Biochemist: How does our starting antibody Fv sit on its target, the Fe-S metabolism associated domain-containing protein from Tropheryma whipplei?

Target: MTSALEKIRDDFIAIPEGERLNLLLYFSDSLPPLPDHASSLVNREVPECQSPLSFLLEVKENRVYIWAYAPKEAPTTRGFASIVVQGIYGETVENALGVPSDFPLTLGLTRLVSPLRLRGMSAFIARVKAML

Starting design: VH: EVQLVESGGGLVQPGGSLRLSCAASEFTFSLALYSWVRQAPGKGLEWVSVIDRMGYPKYADSVKGRFTISRDSSKNTLYLQMNSLRAEDTAVYYCARQELPSGMDYWGQGTLVTVSS VL: DIQMTQPPSPLFASVGDRVTITCRASQSVLKFLAWYQQKPGKAPKLLIYKASSLQSGVPSRFSGSGSETEFTLTISSLQPDDFATYYCQQYRGRRFTFGQGTKVEIK

Predicted starting complex, target first:
């Protein structure tokens, strides 16, 4: 587990359930762009997601650097992608491997976001960890 | 606990350049955003720029194209490169840190920049 | 950019008064609104974040309310330490803006 993802989980749980989608949309609006050197990295798709999702990843000095792309028309997918990217970026390989693949289920969104979308995000995390 | 210390302020002529630094006691890989916020003498707070942990910046329109925010994680330091300075850039410059989704909970003491002929 | 409007300074009040300061956004900021207190010669201090969440160490006489475009900071019983300038600040997304500030002065 990374300290950044723990903080995000705690922030979601600490707010009323009715406000959790707003926090997800905040992360959606905050998805960082792809890096300038994106063309030197292998683009990887996450076909388990209903909406388009792809990511770039590199490991340097035992730390994970990750970026994601999702279209603005898919704000839920973008929000989760933003959480995963911002939560893992710059973390050690060991800490990133310690992230449970079912982390999206821990955000208290099961009544607000379909199970299929949450499973797609779990698959995204599993694919990230498979590259480490 | 995060401590922030700005430096690099001073007197500069219009059109000149100056680089501000903000030393952080720790520069963790958390969800921190680091901002520069300025305050002209006797005036209110004005947000200048922000940078995230991935190095992606945003700028207020008043400084876009003239100022560049950057960070060096190996030195726990945030920078603001200020070019083409104008009299209206005269202010105390603060660095501030926030952890999403909170507000700016850590602030430095400020460093004064004076742009005057 | 999202513009933030506060009441003009100064706002005159006496110790013990209930003080309210409003903040209006030109567009919805959802609940991503913070309130800061600043005293002369000092850096700002965070009071409220997410419109209504009290920052650790801030006295409970401070409270925040509102969402979208209309927000209020309330001081339930003004204390001598509360004479200061108060700023609202939106942080929806990554292009932030502050209100112009409201100075609370002794009546």

Structural biologist: Every structure and binding verdict here comes from computation, not experiment. Numbering is sequential along each chain; I mark antibody residues heavy or light, and unmarked ones are the target's.

Heavy Arg53 hydrogen-bonds to the backbone of Gln86 and Tyr89 and pairs with Glu91. Heavy Met54 nestles among Pro32, Val85 and Tyr89, while heavy Leu100 and light Phe32 meet helical Tyr26. Light Lys31 and light Arg92 form salt bridges with Glu19 and Asp29. Each round modifies the template, our best design so far.

Biochemist: What is the expected effect of heavy Pro101Lys + light Gly93Arg + light Arg94Ser?

Structural biologist: It is expected to diminish binding greatly. In the template, heavy Pro101 rests against Asp11 and Leu23, and light Arg94 hydrogen-bonds to Gln86. Losing either could matter, but the variant has no reliable pose to inspect.

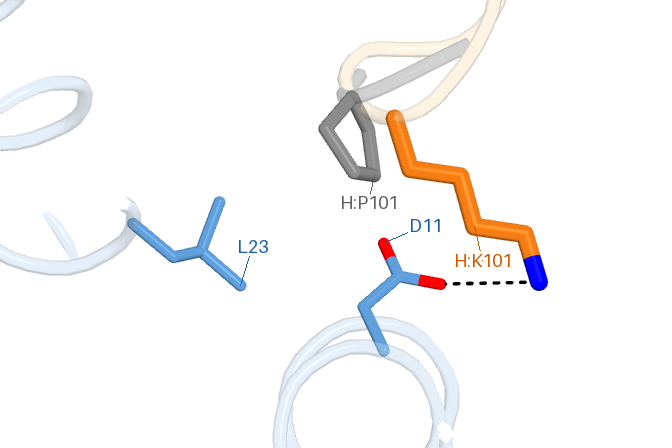
Heavy Pro101Lys near Asp11 and Leu23, with the old side chain gray, the new one orange and target residues blue. These views use one predicted model apiece and draw its polar contacts as dashes; the discussion ignores those that don't recur across predictions.

Biochemist: Is complex formation favored by light Leu30His + light Lys31Arg + light Phe32Asp?

Structural biologist: Strongly disfavored, the prediction says, and no convincing pose emerges. Replacing light Phe32's ring with a carboxylate beside Tyr26 plausibly costs nonpolar contact, though that change isn't isolated.

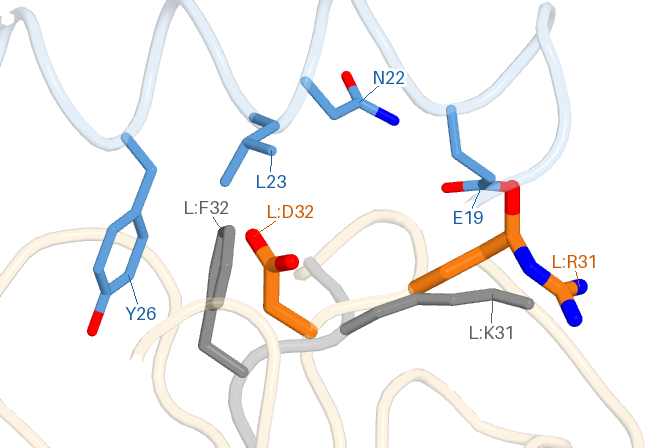
Light Phe32Asp + light Lys31Arg near Glu19, Asn22, Leu23 and Tyr26.

Biochemist: How does heavy Phe29Ile + heavy Asp52Tyr + heavy Tyr56Trp change affinity?

Structural biologist: Predicted affinity is about the same, so the template stays. Heavy Trp56 spreads across Ser30 through Pro33, where tyrosine covered only Pro33. However, light Arg94 loses its bond to Gln86, perhaps cancelling any gain.

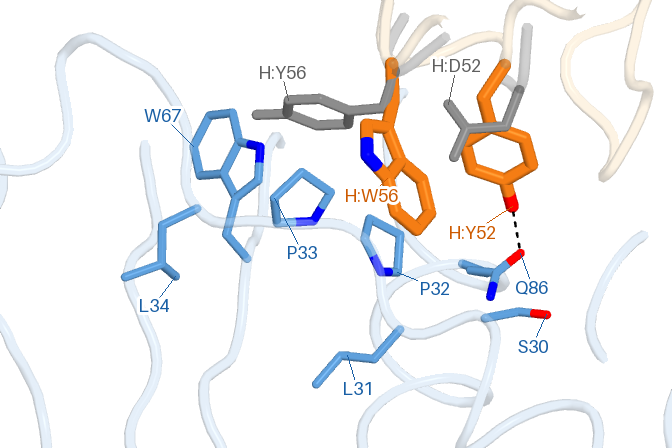
Heavy Tyr56Trp + heavy Asp52Tyr near Ser30, Pro32, Pro33 and Gln86.

Biochemist: Does heavy Arg53Lys damage the interface?

Structural biologist: No, predicted binding benefits, and this becomes the template. In CDR-H2, lysine keeps the backbone hydrogen bonds and lies against Gln86 and Tyr89, giving up the Glu91 salt bridge. The closer fit may outweigh that charge pair.

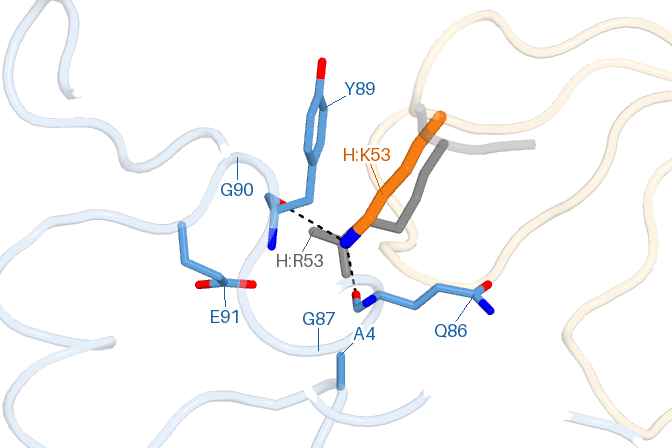
Heavy Arg53Lys near Gln86, Tyr89 and Glu91.

Biochemist: Is heavy Leu31Phe + heavy Leu100Ala + light Tyr91Phe bad news for binding?

Structural biologist: No, the prediction is neutral, and the template stays. Heavy Phe31 reaches beyond Ala4 and Ile8 to Phe27, Ile83, Gln86 and Gly87. The smaller heavy Ala100 still meets Tyr26, and light Phe91 closes in on it. Extra contacts bring no net gain here.

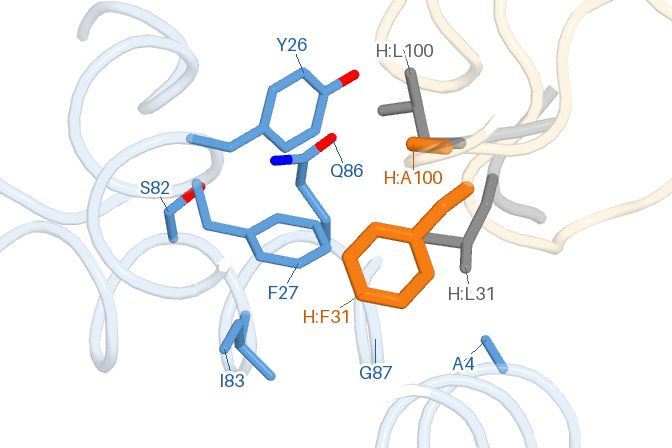
Heavy Leu31Phe + heavy Leu100Ala near Ala4, Tyr26, Phe27 and Gln86.

Biochemist: Does heavy Ser30Arg + heavy Lys53Leu + light Phe32Tyr make the association less stable?

Structural biologist: Yes, far less stable as modelled, with no dependable pose. Leucine's side chain cannot donate heavy Lys53's hydrogen bonds to Gln86 and Tyr89, a plausible cause, although the other changes may contribute.

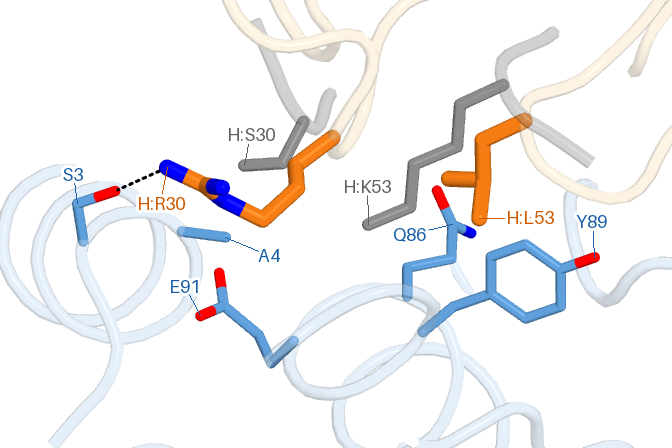
Heavy Ser30Arg + heavy Lys53Leu near Ala4, Gln86, Tyr89 and Glu91.

Biochemist: What should we expect from heavy Lys53Arg + light Phe32Leu + light Tyr91His?

Structural biologist: Binding is expected to fall sharply, and the placement is uncertain. The starting design accommodates heavy Arg53, so I suspect the light changes, especially removing the ring that covers Asn22, Leu23 and Tyr26.

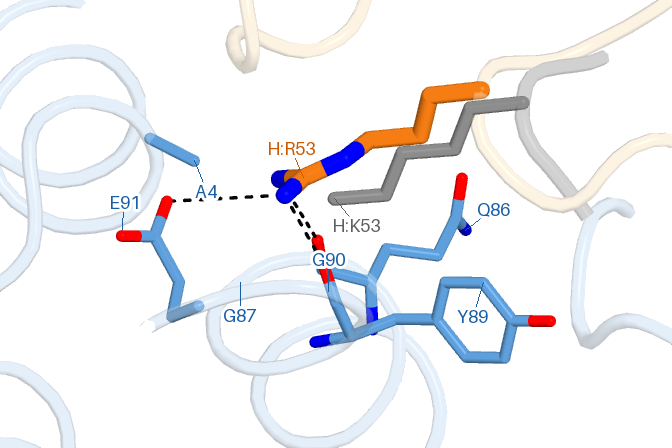
Heavy Lys53Arg near Gln86, Tyr89 and Glu91.

Biochemist: Does heavy Phe29Tyr + heavy Gly55Asp + light Lys31Ile favor or disfavor the complex?

Structural biologist: It is predicted to favor it, and all three enter the template. Neither heavy position contacts the target consistently, before or after. Light Ile31 gives up the salt bridge and only grazes Glu19 and Asn22, while heavy Tyr56 gains Pro32. These contacts don't readily explain the improvement.

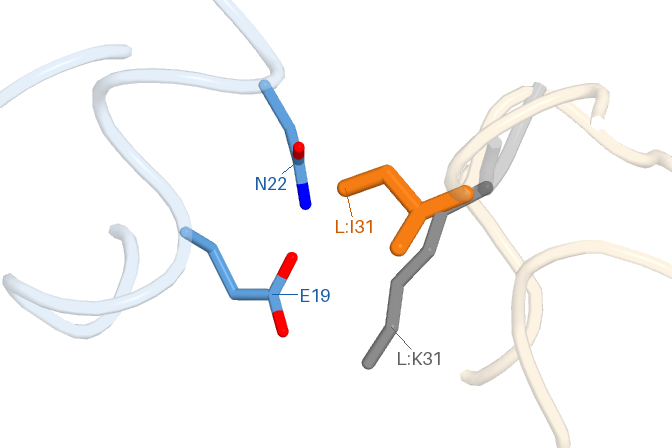
Light Lys31Ile near Glu19 and Asn22.

Biochemist: What happens to affinity with heavy Lys53Arg + light Phe32Trp + light Phe96Ile?

Structural biologist: Computed affinity rises greatly, making this the template. Light Trp32 keeps the ring contacts with Asn22, Leu23 and Tyr26 and adds a hydrogen bond to Asn22's backbone, presumably through its indole NH. Heavy Arg53 regains Glu91, light Lys50 pairs with Glu19, and light position 96 still has no lasting contact. Tryptophan is an attractive explanation, but the credit belongs to the combination.

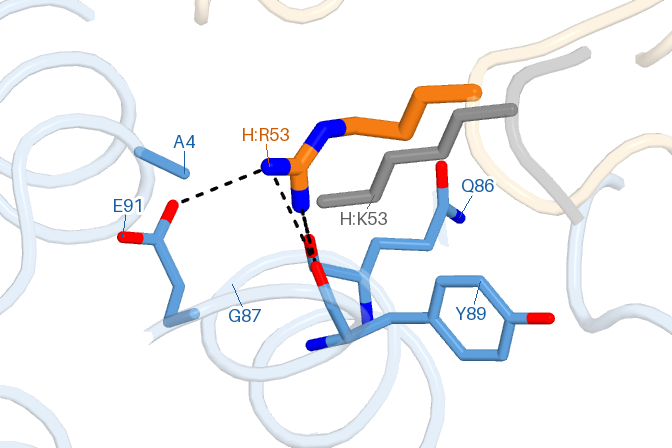
Heavy Lys53Arg near Gln86, Tyr89 and Glu91.

Biochemist: Does heavy Met54Ile + heavy Glu99Lys + light Gly93Arg harm the interface?

Structural biologist: Yes, predicted binding suffers badly, leaving no trustworthy pose. Heavy Glu99 lies against Lys7, so reversing its charge may cause repulsion. Branched isoleucine may also fit poorly where flexible methionine sits.

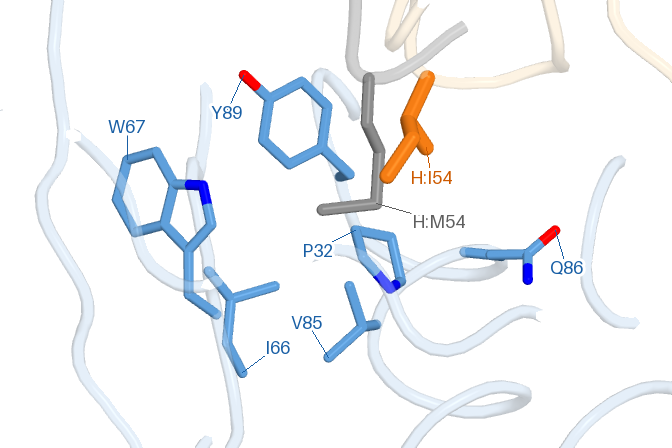
Heavy Met54Ile near Pro32, Val85, Gln86 and Tyr89.

Biochemist: Is heavy Met54Phe + light Ile31Lys + light Gly93Asn bad news?

Structural biologist: Yes, modelled binding drops steeply. Heavy Phe54 keeps methionine's neighbors, and light Lys31 takes over the Glu19 salt bridge from light Lys50. But heavy Arg53 loses Glu91, and heavy Leu100's backbone loses a hydrogen bond to Lys7, suggesting a wider disturbance.

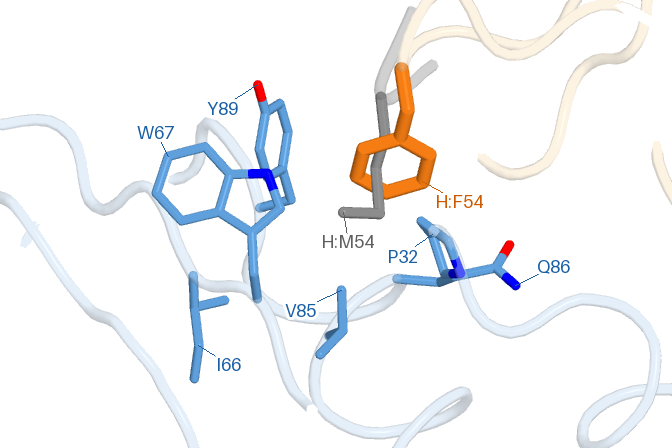
Heavy Met54Phe near Pro32, Val85, Gln86 and Tyr89.

Biochemist: Does heavy Met54Tyr alone destabilize the association?

Structural biologist: Yes, it is predicted to be much less stable, and the antibody can't be placed with confidence. The niche among Pro32, Val85, Gln86 and Tyr89 seems to prefer a slender, flexible side chain, consistent with the isoleucine and phenylalanine rounds.

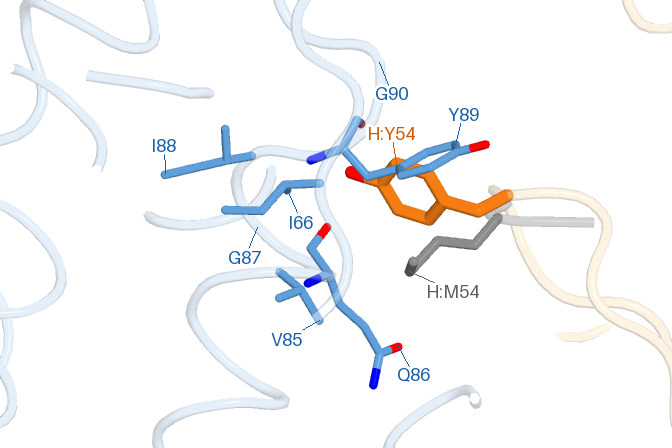
Heavy Met54Tyr laid onto the template's pose, near Val85, Gln86 and Tyr89.

Biochemist: What is the expected effect of heavy Leu31Ile + heavy Tyr56His + light Arg92Lys?

Structural biologist: Much weaker binding is expected. Both heavy positions keep their partners, but light Lys92 loses the Asp29 salt bridge, and light CDR-L1 releases Glu19, Asn22 and Leu25. Arginine's longer reach and forked tip may help hold that side down.

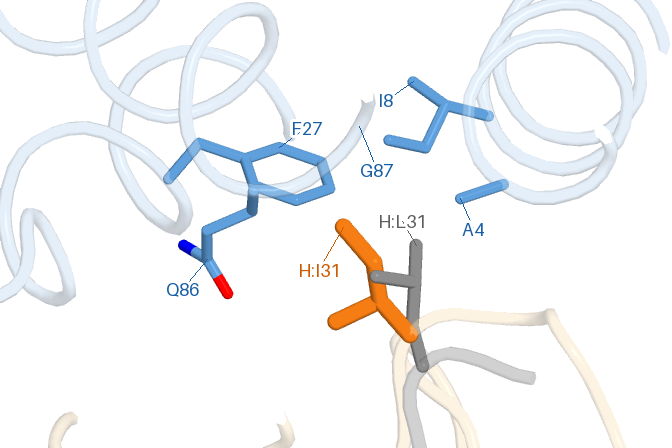
Heavy Leu31Ile near Ala4, Ile8 and Gln86.

Biochemist: Is complex formation favored by heavy Tyr56Asp + heavy Leu100Val?

Structural biologist: Favored, by prediction, and both join the template. Heavy Asp56 retains Pro32 and Pro33, so a ring seems dispensable there. In CDR-H3, heavy Val100 keeps Tyr26 but drops Leu23, Phe27 and the Lys7 bond. Meanwhile heavy Met54 gains Trp67 and heavy Pro101 gains Asp11; smaller side chains may let the loops settle differently.

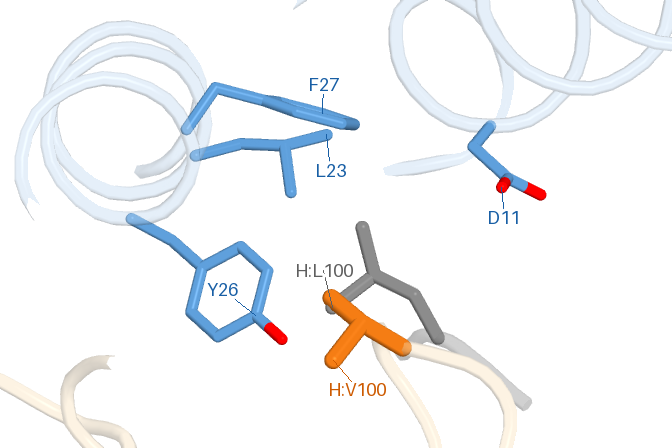
Heavy Leu100Val near Asp11, Leu23, Tyr26 and Phe27.

Biochemist: How does heavy Leu31Gln change affinity?

Structural biologist: It lowers predicted affinity substantially. This CDR-H1 leucine lies along Ala4, Lys7 and Ile8; glutamine keeps only Ile8, and heavy Met54 loses Trp67. A polar amide probably suits this largely nonpolar helical patch poorly.

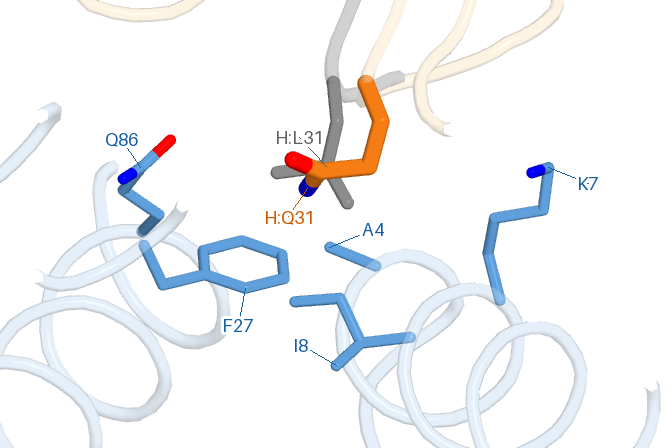
Heavy Leu31Gln near Ala4, Lys7 and Ile8.

Biochemist: Does light Leu30Phe damage the interface?

Structural biologist: Yes, computed binding suffers severely. The side chain trades Leu25 for Asn22, light Ile31 loses Glu19 and Asn22, and light Lys50's salt bridge disappears. The bulkier ring may displace the loop.

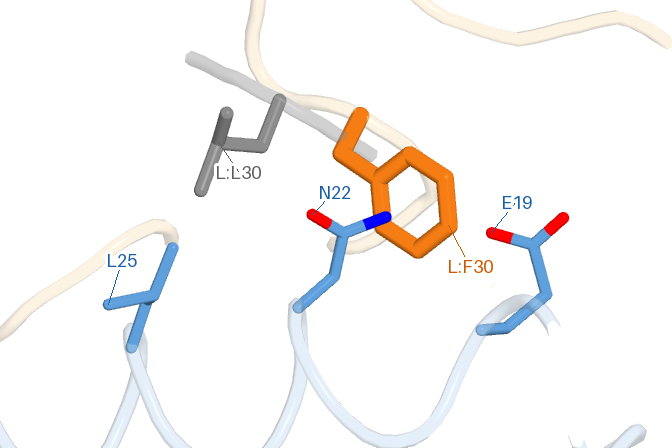
Light Leu30Phe near Glu19, Asn22 and Leu25.

Biochemist: Which design comes out best overall?

Structural biologist: The round fourteen template, predicted to bind far better than the start, with a confidently modelled interface. It carries heavy Phe29Tyr + heavy Gly55Asp + heavy Tyr56Asp + heavy Leu100Val + light Lys31Ile + light Phe32Trp + light Phe96Ile.

Final design: VH: EVQLVESGGGLVQPGGSLRLSCAASEFTYSLALYSWVRQAPGKGLEWVSVIDRMDDPKYADSVKGRFTISRDSSKNTLYLQMNSLRAEDTAVYYCARQEVPSGMDYWGQGTLVTVSS VL: DIQMTQPPSPLFASVGDRVTITCRASQSVLIWLAWYQQKPGKAPKLLIYKASSLQSGVPSRFSGSGSETEFTLTISSLQPDDFATYYCQQYRGRRITFGQGTKVEIK

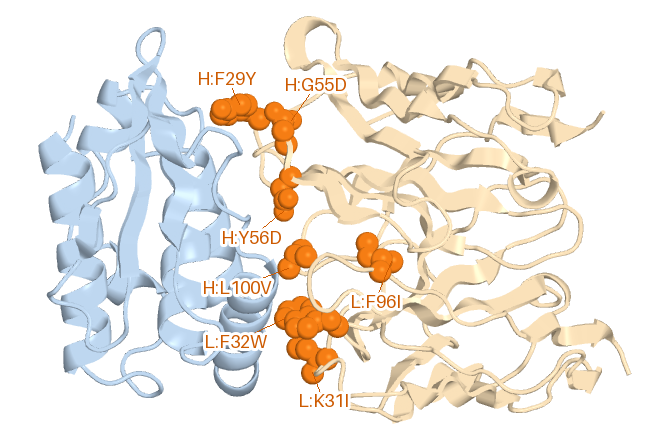
The whole final complex, target pale blue and antibody pale orange, with side chains that differ from the start as orange spheres.

Biochemist: So what does this target want from a binder?

Structural biologist: The predictions favor well-fitted nonpolar side chains: heavy Leu31 along Ala4 and Ile8, flexible heavy Met54 between Pro32 and Tyr89, and light Leu30 against Leu25. Heavy position 53 suits lysine or arginine, which donate hydrogen bonds to the target backbone.

Combined changes suggest, less firmly, tryptophan at light 32 and a compact aliphatic residue at heavy 100 around Tyr26, with light Arg92 facing Asp29, light Arg94 reaching Gln86 and light Lys50 pairing with Glu19.

The predictions discourage rings at heavy 54 or light 30, glutamine at heavy 31 and, tentatively, lysine at heavy 99 or 101. They favor keeping neighboring contacts intact over simply adding bulk.